The starting design is an 83-residue minibinder directed at a eukaryotic RPB6 homolog.

Target sequence: MTTPYMTKYERARVLGTRALQIAMCAPVMVELEGEKDPLQIAMKELKARKIPIIIRRYLPDGSYEDWGIDELIISDI

Starting binder sequence: QRRARGGRPVIDSDPKEAIEFLKRRFIRWYKRIRSRGGGADASREERIVTALARELAELARSETDPDLKALLNEFLREIARLA

Computed backbone of the complex, before any changes:
């Protein structure tokens, strides 16, 4: 129904939300390999499609589609 | 249609919601710094919020939808007033 590509706004919202969670000591879903910066950790998680966040896309009729990160094409990584 | 599973957080894809979310985080961080000063946690949050504010500024330069562009520019003006 909607595009399979993650939008730039979705990417910004997901990365911001996840980086803040990681800064608040949420469990990290990837190997850190020495990385300590929460935004860089969130970027690594995004590249691995392991961020445990659902994106909800509302349609004009009020219905919605839920997309997992693992289902989206992410062009800027 | 796919349905959200279990307790995973669900975020709204609407660009206006993304801009508003990031604006609220920036303002909350800024007020915290002014009222209580920094600390290790405040410094990490500052870097995250600053990086995301820069990304939104880039979106404002490239955005063609006039309603979204206006919203992005209002956000950038609000940040400038706080600084």
């Amino acid at each position: 129904m909607t595009t399979p590509y993650m939008t730039k706004y979705e990417r910004a919202r997901v990365l911001g939300t996840r980086a803040l969670q990681i800064a608040m000591c949420a469990p990290v879903m990837v190997e850190l390999e020495g990385e300590k910066d929460p935004l860089q950790i969130a970027m690594k998680e995004l590249k691995a499609r392991k961020i445990p966040i659902i994106i909800r896309r509302y349609l004009p009729d009020g219905s919605y589609e839920d997309w997992g990160i693992d289902e989206l094409i992410i062009s800027d990584i | 249609q796919r349905r959200a599973r279990g307790g995973r957080p669900v975020i709204d894809s609407d660009p206006k919601e993304a801009i508003e979310f990031l604006k609220r985080r920036f303002i909350r961080w800024y007020k915290r710094i002014r009222s209580r000063g920094g600390g290790a946690d405040a410094s990490r949050e500052e870097r995250i919020v600053t990086a995301l504010a820069r990304e939104l500024a880039e979106l404002a330069r490239s955005e063609t939808d006039p309603d979204l562009k206006a919203l992005l520019n209002e956000f950038l003006r609000e940040i400038a007033r706080l600084a």

Every structure here is a model, and every change in binding is predicted, not measured.

A short binder strand, Pro9 to Asp12, pairs with the target strand through backbone hydrogen bonds to Ile54 and Arg56. The binder's first two helices lie against the target helix that carries Tyr9, Arg13 and Leu20. Binder Pro15, Ala18, Ile19, Leu59 and Leu72 gather around target Tyr9, and binder Glu63 hydrogen-bonds to it. Each candidate is built on the current lead, the best design so far, and compared with it.

## Candidate 1: positions 1 and 8

Together, p.Gln1Lys and p.Arg8Val are predicted to be harmless, with no clear gain. Both lie in the binder's opening loop. Lys1 forms a salt bridge with target Glu71, where glutamine had no stable partner. Val8 keeps arginine's contacts with target Pro52 and Ile54 and adds Ile53, so this patch seems not to require a positive charge. The starting design remains the lead.

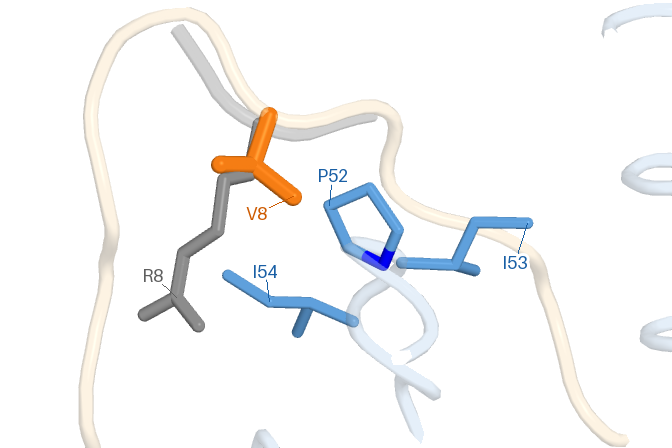
The p.Arg8Val site beside target Pro52, Ile53 and Ile54, with the old side chain gray, the new one orange and target residues blue. Dashes in these pictures mark polar contacts in a single prediction; the text counts only contacts that most of the models share.

## Candidate 2: positions 13 and 63

The pair p.Ser13Gln and p.Glu63Arg is computed to be strongly unfavorable. In the lead, these binder loop residues make polar contacts: Ser13 hydrogen-bonds to target Glu10 and the Arg56 backbone, and Glu63 to target Tyr9. The variant cannot be placed reliably. Glutamine may be too long for the serine's site, and arginine cannot accept a hydrogen bond as glutamate does, but the two effects are not separable.

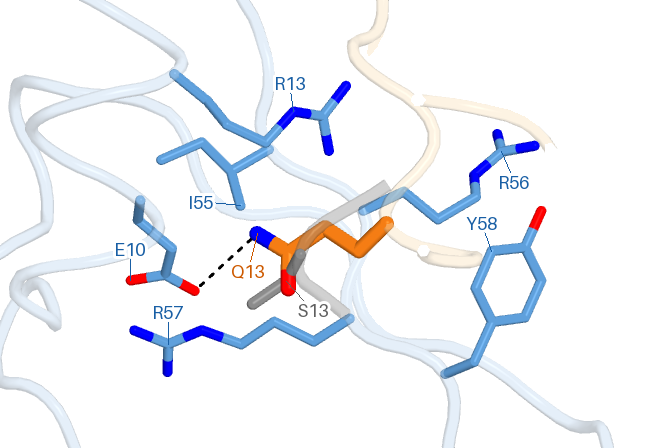
The p.Ser13Gln site with target Glu10, Arg13 and Ile55 to Tyr58.

## Candidate 3: position 48

With p.Ile48Glu, the design is a poorer predicted binder. Ile48, on the binder's second helix, rests against target Ala19, Leu20 and Pro38. The model finds no dependable binding mode for the variant, plausibly because a carboxylate would give up water at this nonpolar patch without gaining a partner.

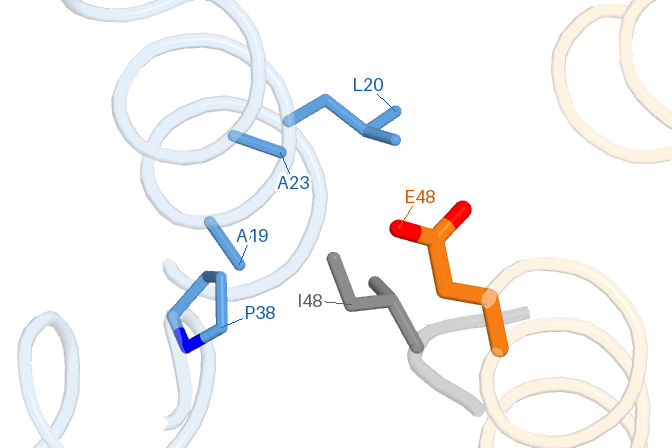
The p.Ile48Glu variant overlaid on the earlier design's pose, near target Ala19, Leu20, Ala23 and Pro38.

## Candidate 4: position 18

The substitution p.Ala18Asn outperforms the lead in silico by a wide margin. On the binder's first helix, Ala18 touches target Tyr9 and Arg13. Asparagine gives up Tyr9 but hydrogen-bonds to Arg13, whose guanidinium group suits an amide oxygen.

The pose also shifts: binder Leu22 reaches target Gly16 and binder Trp29 meets target Leu20 and Met24, while binder Ile11 leaves target Val14. The gain probably reflects both the new bond and this reseating. This becomes the current lead.

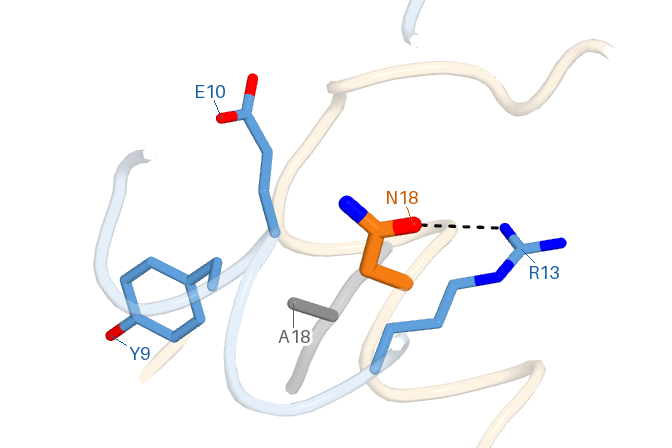
The p.Ala18Asn site with target Tyr9, Glu10 and Arg13.

## Candidate 5: positions 8 and 15

Combining p.Arg8Trp with p.Pro15Met is expected to reduce affinity sharply. Binder Arg8 lies in the loop over target Pro52 and Ile54, and binder Pro15 begins the first helix beside target Tyr9. The variant's placement is too uncertain to read contacts from. Tryptophan may crowd a site that tolerated valine, or losing proline may disturb the start of the helix.

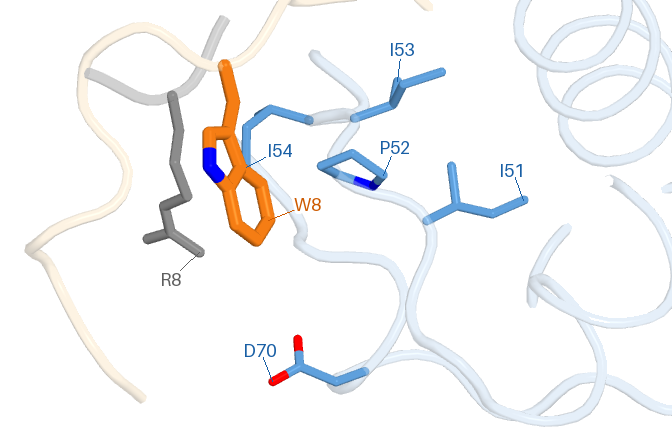
The p.Arg8Trp site near target Ile51 to Ile54 and Asp70.

## Candidate 6: positions 9 and 44

A design carrying p.Pro9Met and p.Arg44Gln underperforms in silico. On the binder strand, Met9 keeps the backbone bond to target Ile54, adds one to Pro52 and touches Thr17. On the second helix, Gln44 contacts target Pro38 as arginine did.

Elsewhere, binder Leu22 and Trp29 lose their recently gained contacts, while binder Ile11, Glu45 and Ile48 recover ones seen in the starting design. That reversal may be the cost, though neither substitution can be singled out.

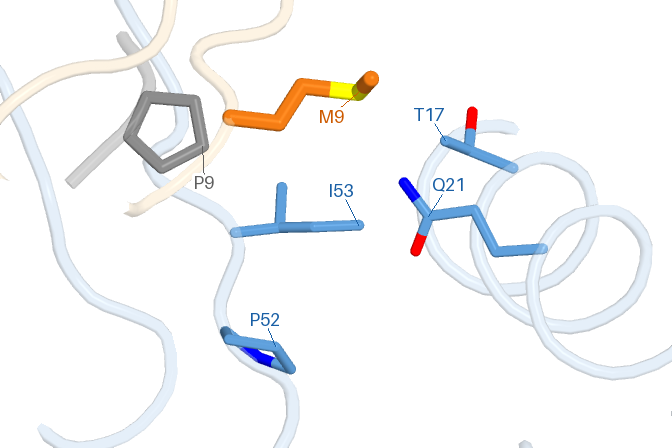
The p.Pro9Met site with target Thr17, Gln21, Pro52 and Ile53.

## Candidate 7: position 45

The change p.Glu45His is predicted to be helpful. In the current lead, Glu45 on the binder's second helix has no lasting contact with the target. Histidine only grazes target Ala23, which binder Arg44 now also touches. These small changes do not fully explain the gain, although removing a charge beside a nonpolar surface may contribute. His45 is carried forward.

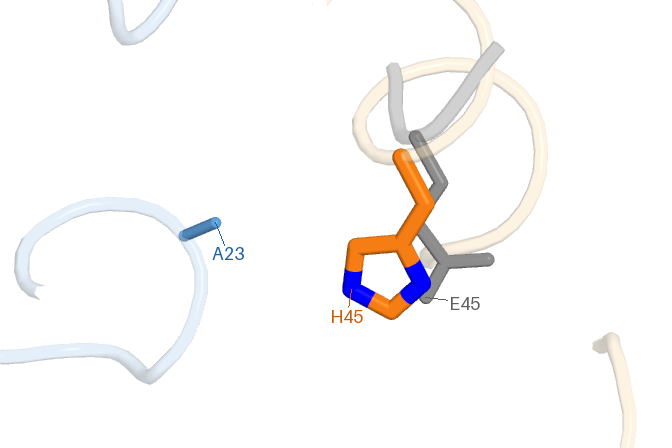
The p.Glu45His site next to target Ala23.

## Candidate 8: position 5

Predicted binding is essentially unchanged by p.Arg5Leu. The binder's opening loop trades a salt bridge with target Asp66 for a faint contact with target Ile54. An exposed ion pair on a mobile loop is often worth little, which would fit this result. The lead keeps Arg5.

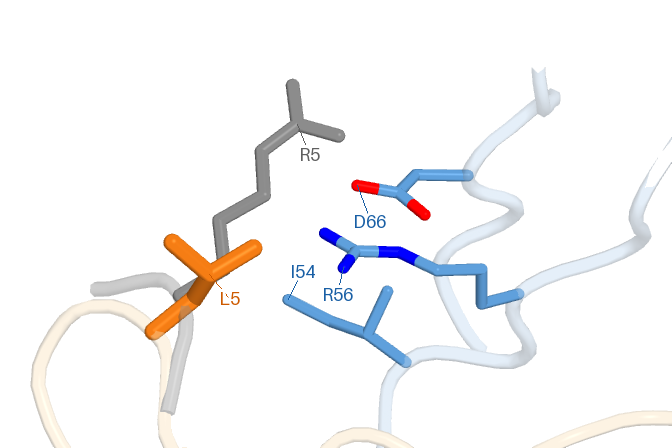
The p.Arg5Leu site with target Ile54, Arg56 and Asp66.

## Candidate 9: positions 9 and 48

Made together, p.Pro9Glu and p.Ile48Leu are expected to enhance affinity. Binder Glu9 loses proline's contact with target Ile53 but forms a salt bridge with Arg13 and bonds to the backbone of Pro52 as well as Ile54. Met9 made those backbone bonds too, so the charge is what sets glutamate apart.

Binder Leu48 settles against target Ala19, Leu20 and Pro38, which isoleucine only skims in the current lead. Binder Arg47 also gains a salt bridge with target Asp37, while binder Val10 leaves target Ile54. The credit cannot be divided, and both substitutions enter the lead.

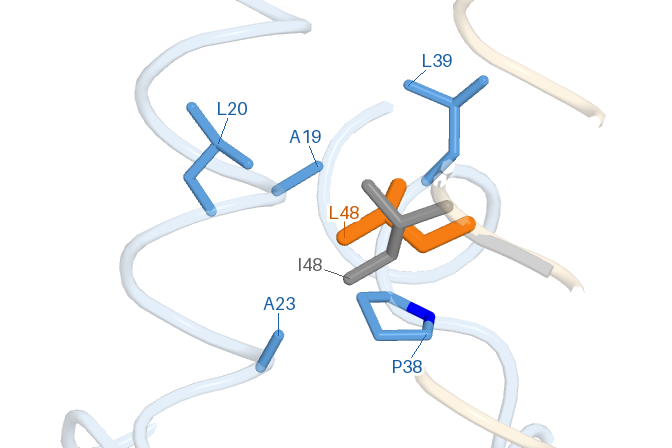
The p.Ile48Leu site with target Ala19, Leu20, Ala23, Pro38 and Leu39.

## Candidate 10: position 26

Introducing p.Phe26Thr is computed to be unfavorable. Phe26, on the binder's first helix, covers target Leu20, which the smaller, more polar threonine hardly reaches. The binder's Ile11 also loses target Ile53 and its Arg47 loses target Asp37, although its Glu63 gains a salt bridge with target Lys8. Reduced hydrophobic cover is a likely cause.

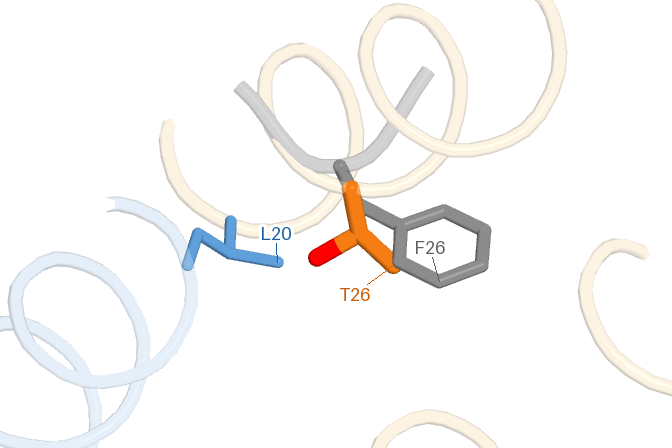
The p.Phe26Thr site beside target Leu20.

## Candidate 11: positions 11 and 36

The combination of p.Ile11Pro and p.Arg36Asp gives a poorer predicted binder. Ile11, in the binder strand, contacts target Arg13, Ile53 and Ile55 and bonds to the backbone of Ile54 and Arg56. Proline retains only a slight touch on Arg56. On the first helix, Asp36 loses arginine's marginal contact with target Met24.

The pose moves, taking binder Arg8 off the target strand. New contacts from binder Asn18 and Leu22 to the target helix apparently do not compensate.

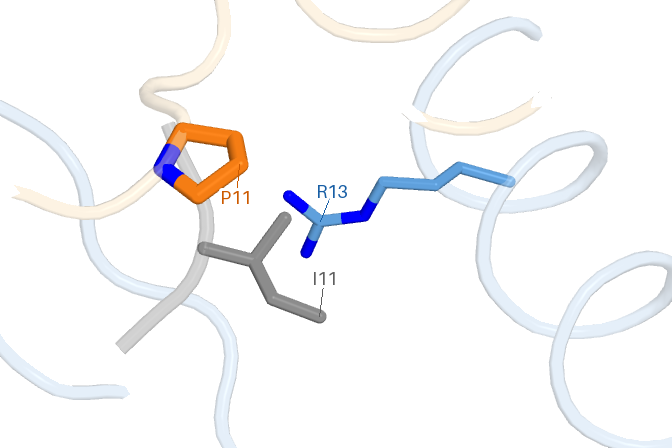
The p.Ile11Pro site near target Arg13, with the old binder superposed on the new pose.

## Candidate 12: position 11

On its own, p.Ile11Pro is also predicted to be harmful, so it needs no help from Asp36 to set the design back. Proline has no backbone NH to donate, which probably breaks the strand pairing. The binder shifts: Pro11 just brushes target Thr2 and Pro60, Arg8 again leaves the strand, and the first three residues meet target Leu59 and Tyr64. The lead retains Ile11.

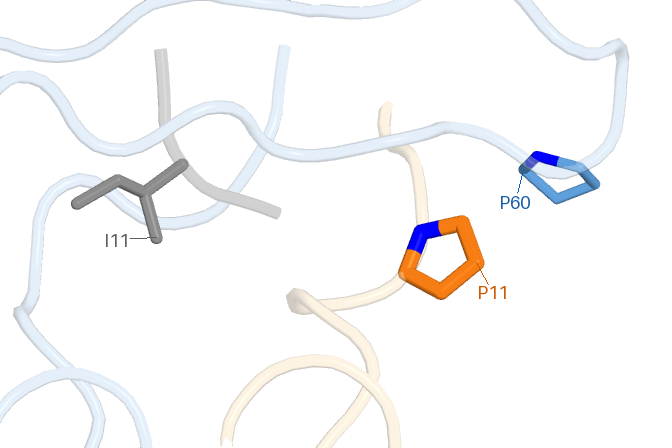
The p.Ile11Pro site near target Pro60, with the old binder overlaid on the new pose.

## Candidate 13: position 44

Taken alone, p.Arg44Gln is computed to be neutral. In the current lead, binder Arg44 hydrogen-bonds to the backbone of target Ile22 and Lys36 and touches Pro38. Glutamine keeps all but the Ile22 bond. This hints that Met9 was the liability in candidate 6, though the lead has changed since then. Arg44 stays.

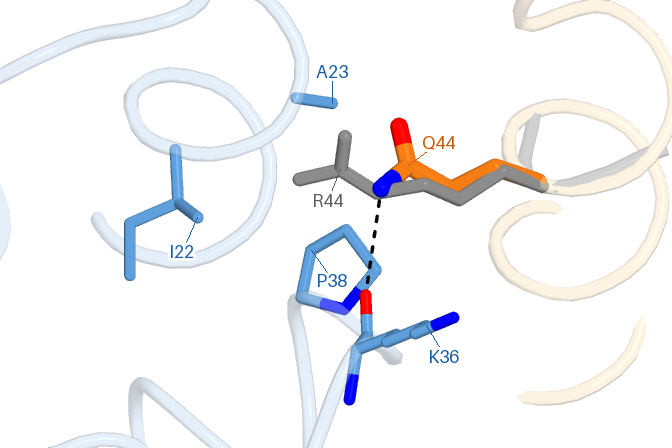
The p.Arg44Gln site with target Ile22, Ala23, Lys36 and Pro38.

## Candidate 14: position 55

With p.Glu55Met, the design performs about as well as the lead in silico. Glu55, on the binder's second helix, lightly touches target Leu39. Methionine contacts target Ala12 instead, and binder Ala51 picks up Leu39. The added nonpolar contact brings no clear predicted benefit and is not adopted.

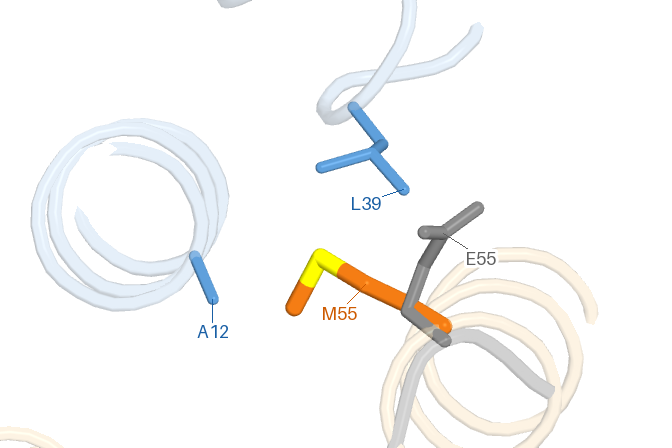
The p.Glu55Met site with target Ala12 and Leu39.

## Candidate 15: position 82

The substitution p.Leu82Ala is predicted to be harmless. Neither side chain, at the end of the binder's third helix, makes a persistent contact with the target, consistent with a position outside the interface. Binder Arg8 loses its contact with target Ile53 at no apparent cost. The lead is unchanged.

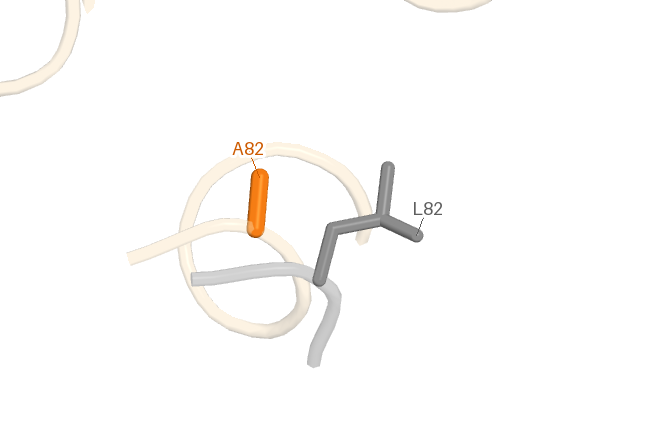
The p.Leu82Ala site, with no target residue near enough to be drawn.

## Candidate 16: position 21

The design with p.Phe21Gly underperforms in silico. Phe21, on the binder's first helix, lies against target Arg13, and glycine leaves only a trace of that contact. Binder Glu9, Glu17 and Asn18 find new contacts, while binder Ser62 loses its hydrogen bond to target Lys8 and binder Arg8 leaves target Ile53. Removing the ring probably uncovers Arg13, and glycine may also loosen the helix.

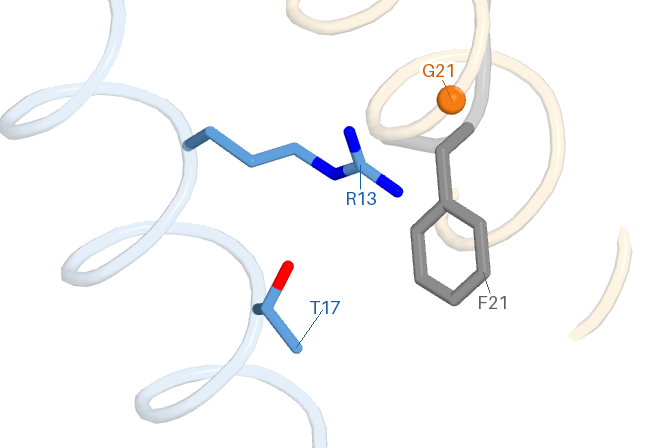
The p.Phe21Gly site with target Arg13 and Thr17.

## The resulting design

The best design overall is candidate 9, which carries p.Pro9Glu, p.Ala18Asn, p.Glu45His and p.Ile48Leu. It is a far better predicted binder than the starting design, and its interface is modelled with confidence.

Final binder sequence: QRRARGGREVIDSDPKENIEFLKRRFIRWYKRIRSRGGGADASRHERLVTALARELAELARSETDPDLKALLNEFLREIARLA

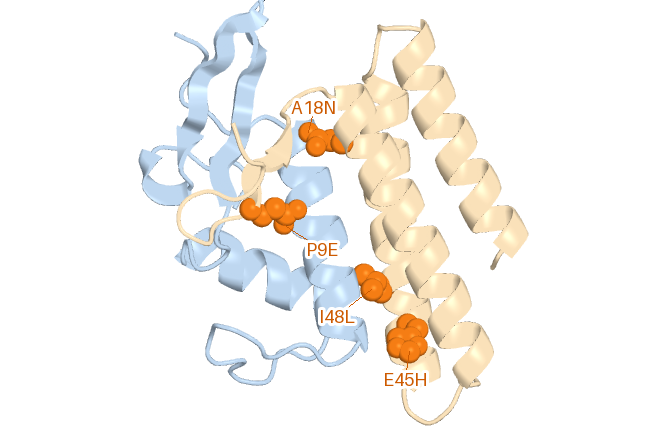
The whole final complex, with the target pale blue, the binder pale orange and side chains that differ from the start shown as orange spheres.

## What this target wants

The predictions favor a binder that pairs a strand with target Ile54 and Arg56 and surrounds target Arg13. That calls for a hydrophobic residue with a free backbone NH at binder position 11, a hydrogen-bond acceptor such as asparagine at 18 and an aromatic ring at 21. Glutamate at 9 suits the same arginine, though it was only tested alongside Leu48.

Around target Ala19, Leu20, Ala23, Met24 and Pro38, the models favor nonpolar cover from binder Phe26, Trp29 and Leu48, with histidine preferred to glutamate at 45. Target Tyr9 stays enclosed by binder Pro15, Ile19, Leu59, Leu68 and Leu72. The hydrogen bonds from binder Ser13 and Glu63 look worth keeping, although those residues were only changed together.

The predictions argue against proline at binder position 11, glutamate at 48 and small residues at 21 or 26. The pairs Gln13 with Arg63, Trp8 with Met15, and Met9 with Gln44 are also disfavored. Binder positions 1, 5, 44, 55 and 82 tolerate the changes tried, as does valine at 8, but none offers a clear predicted gain.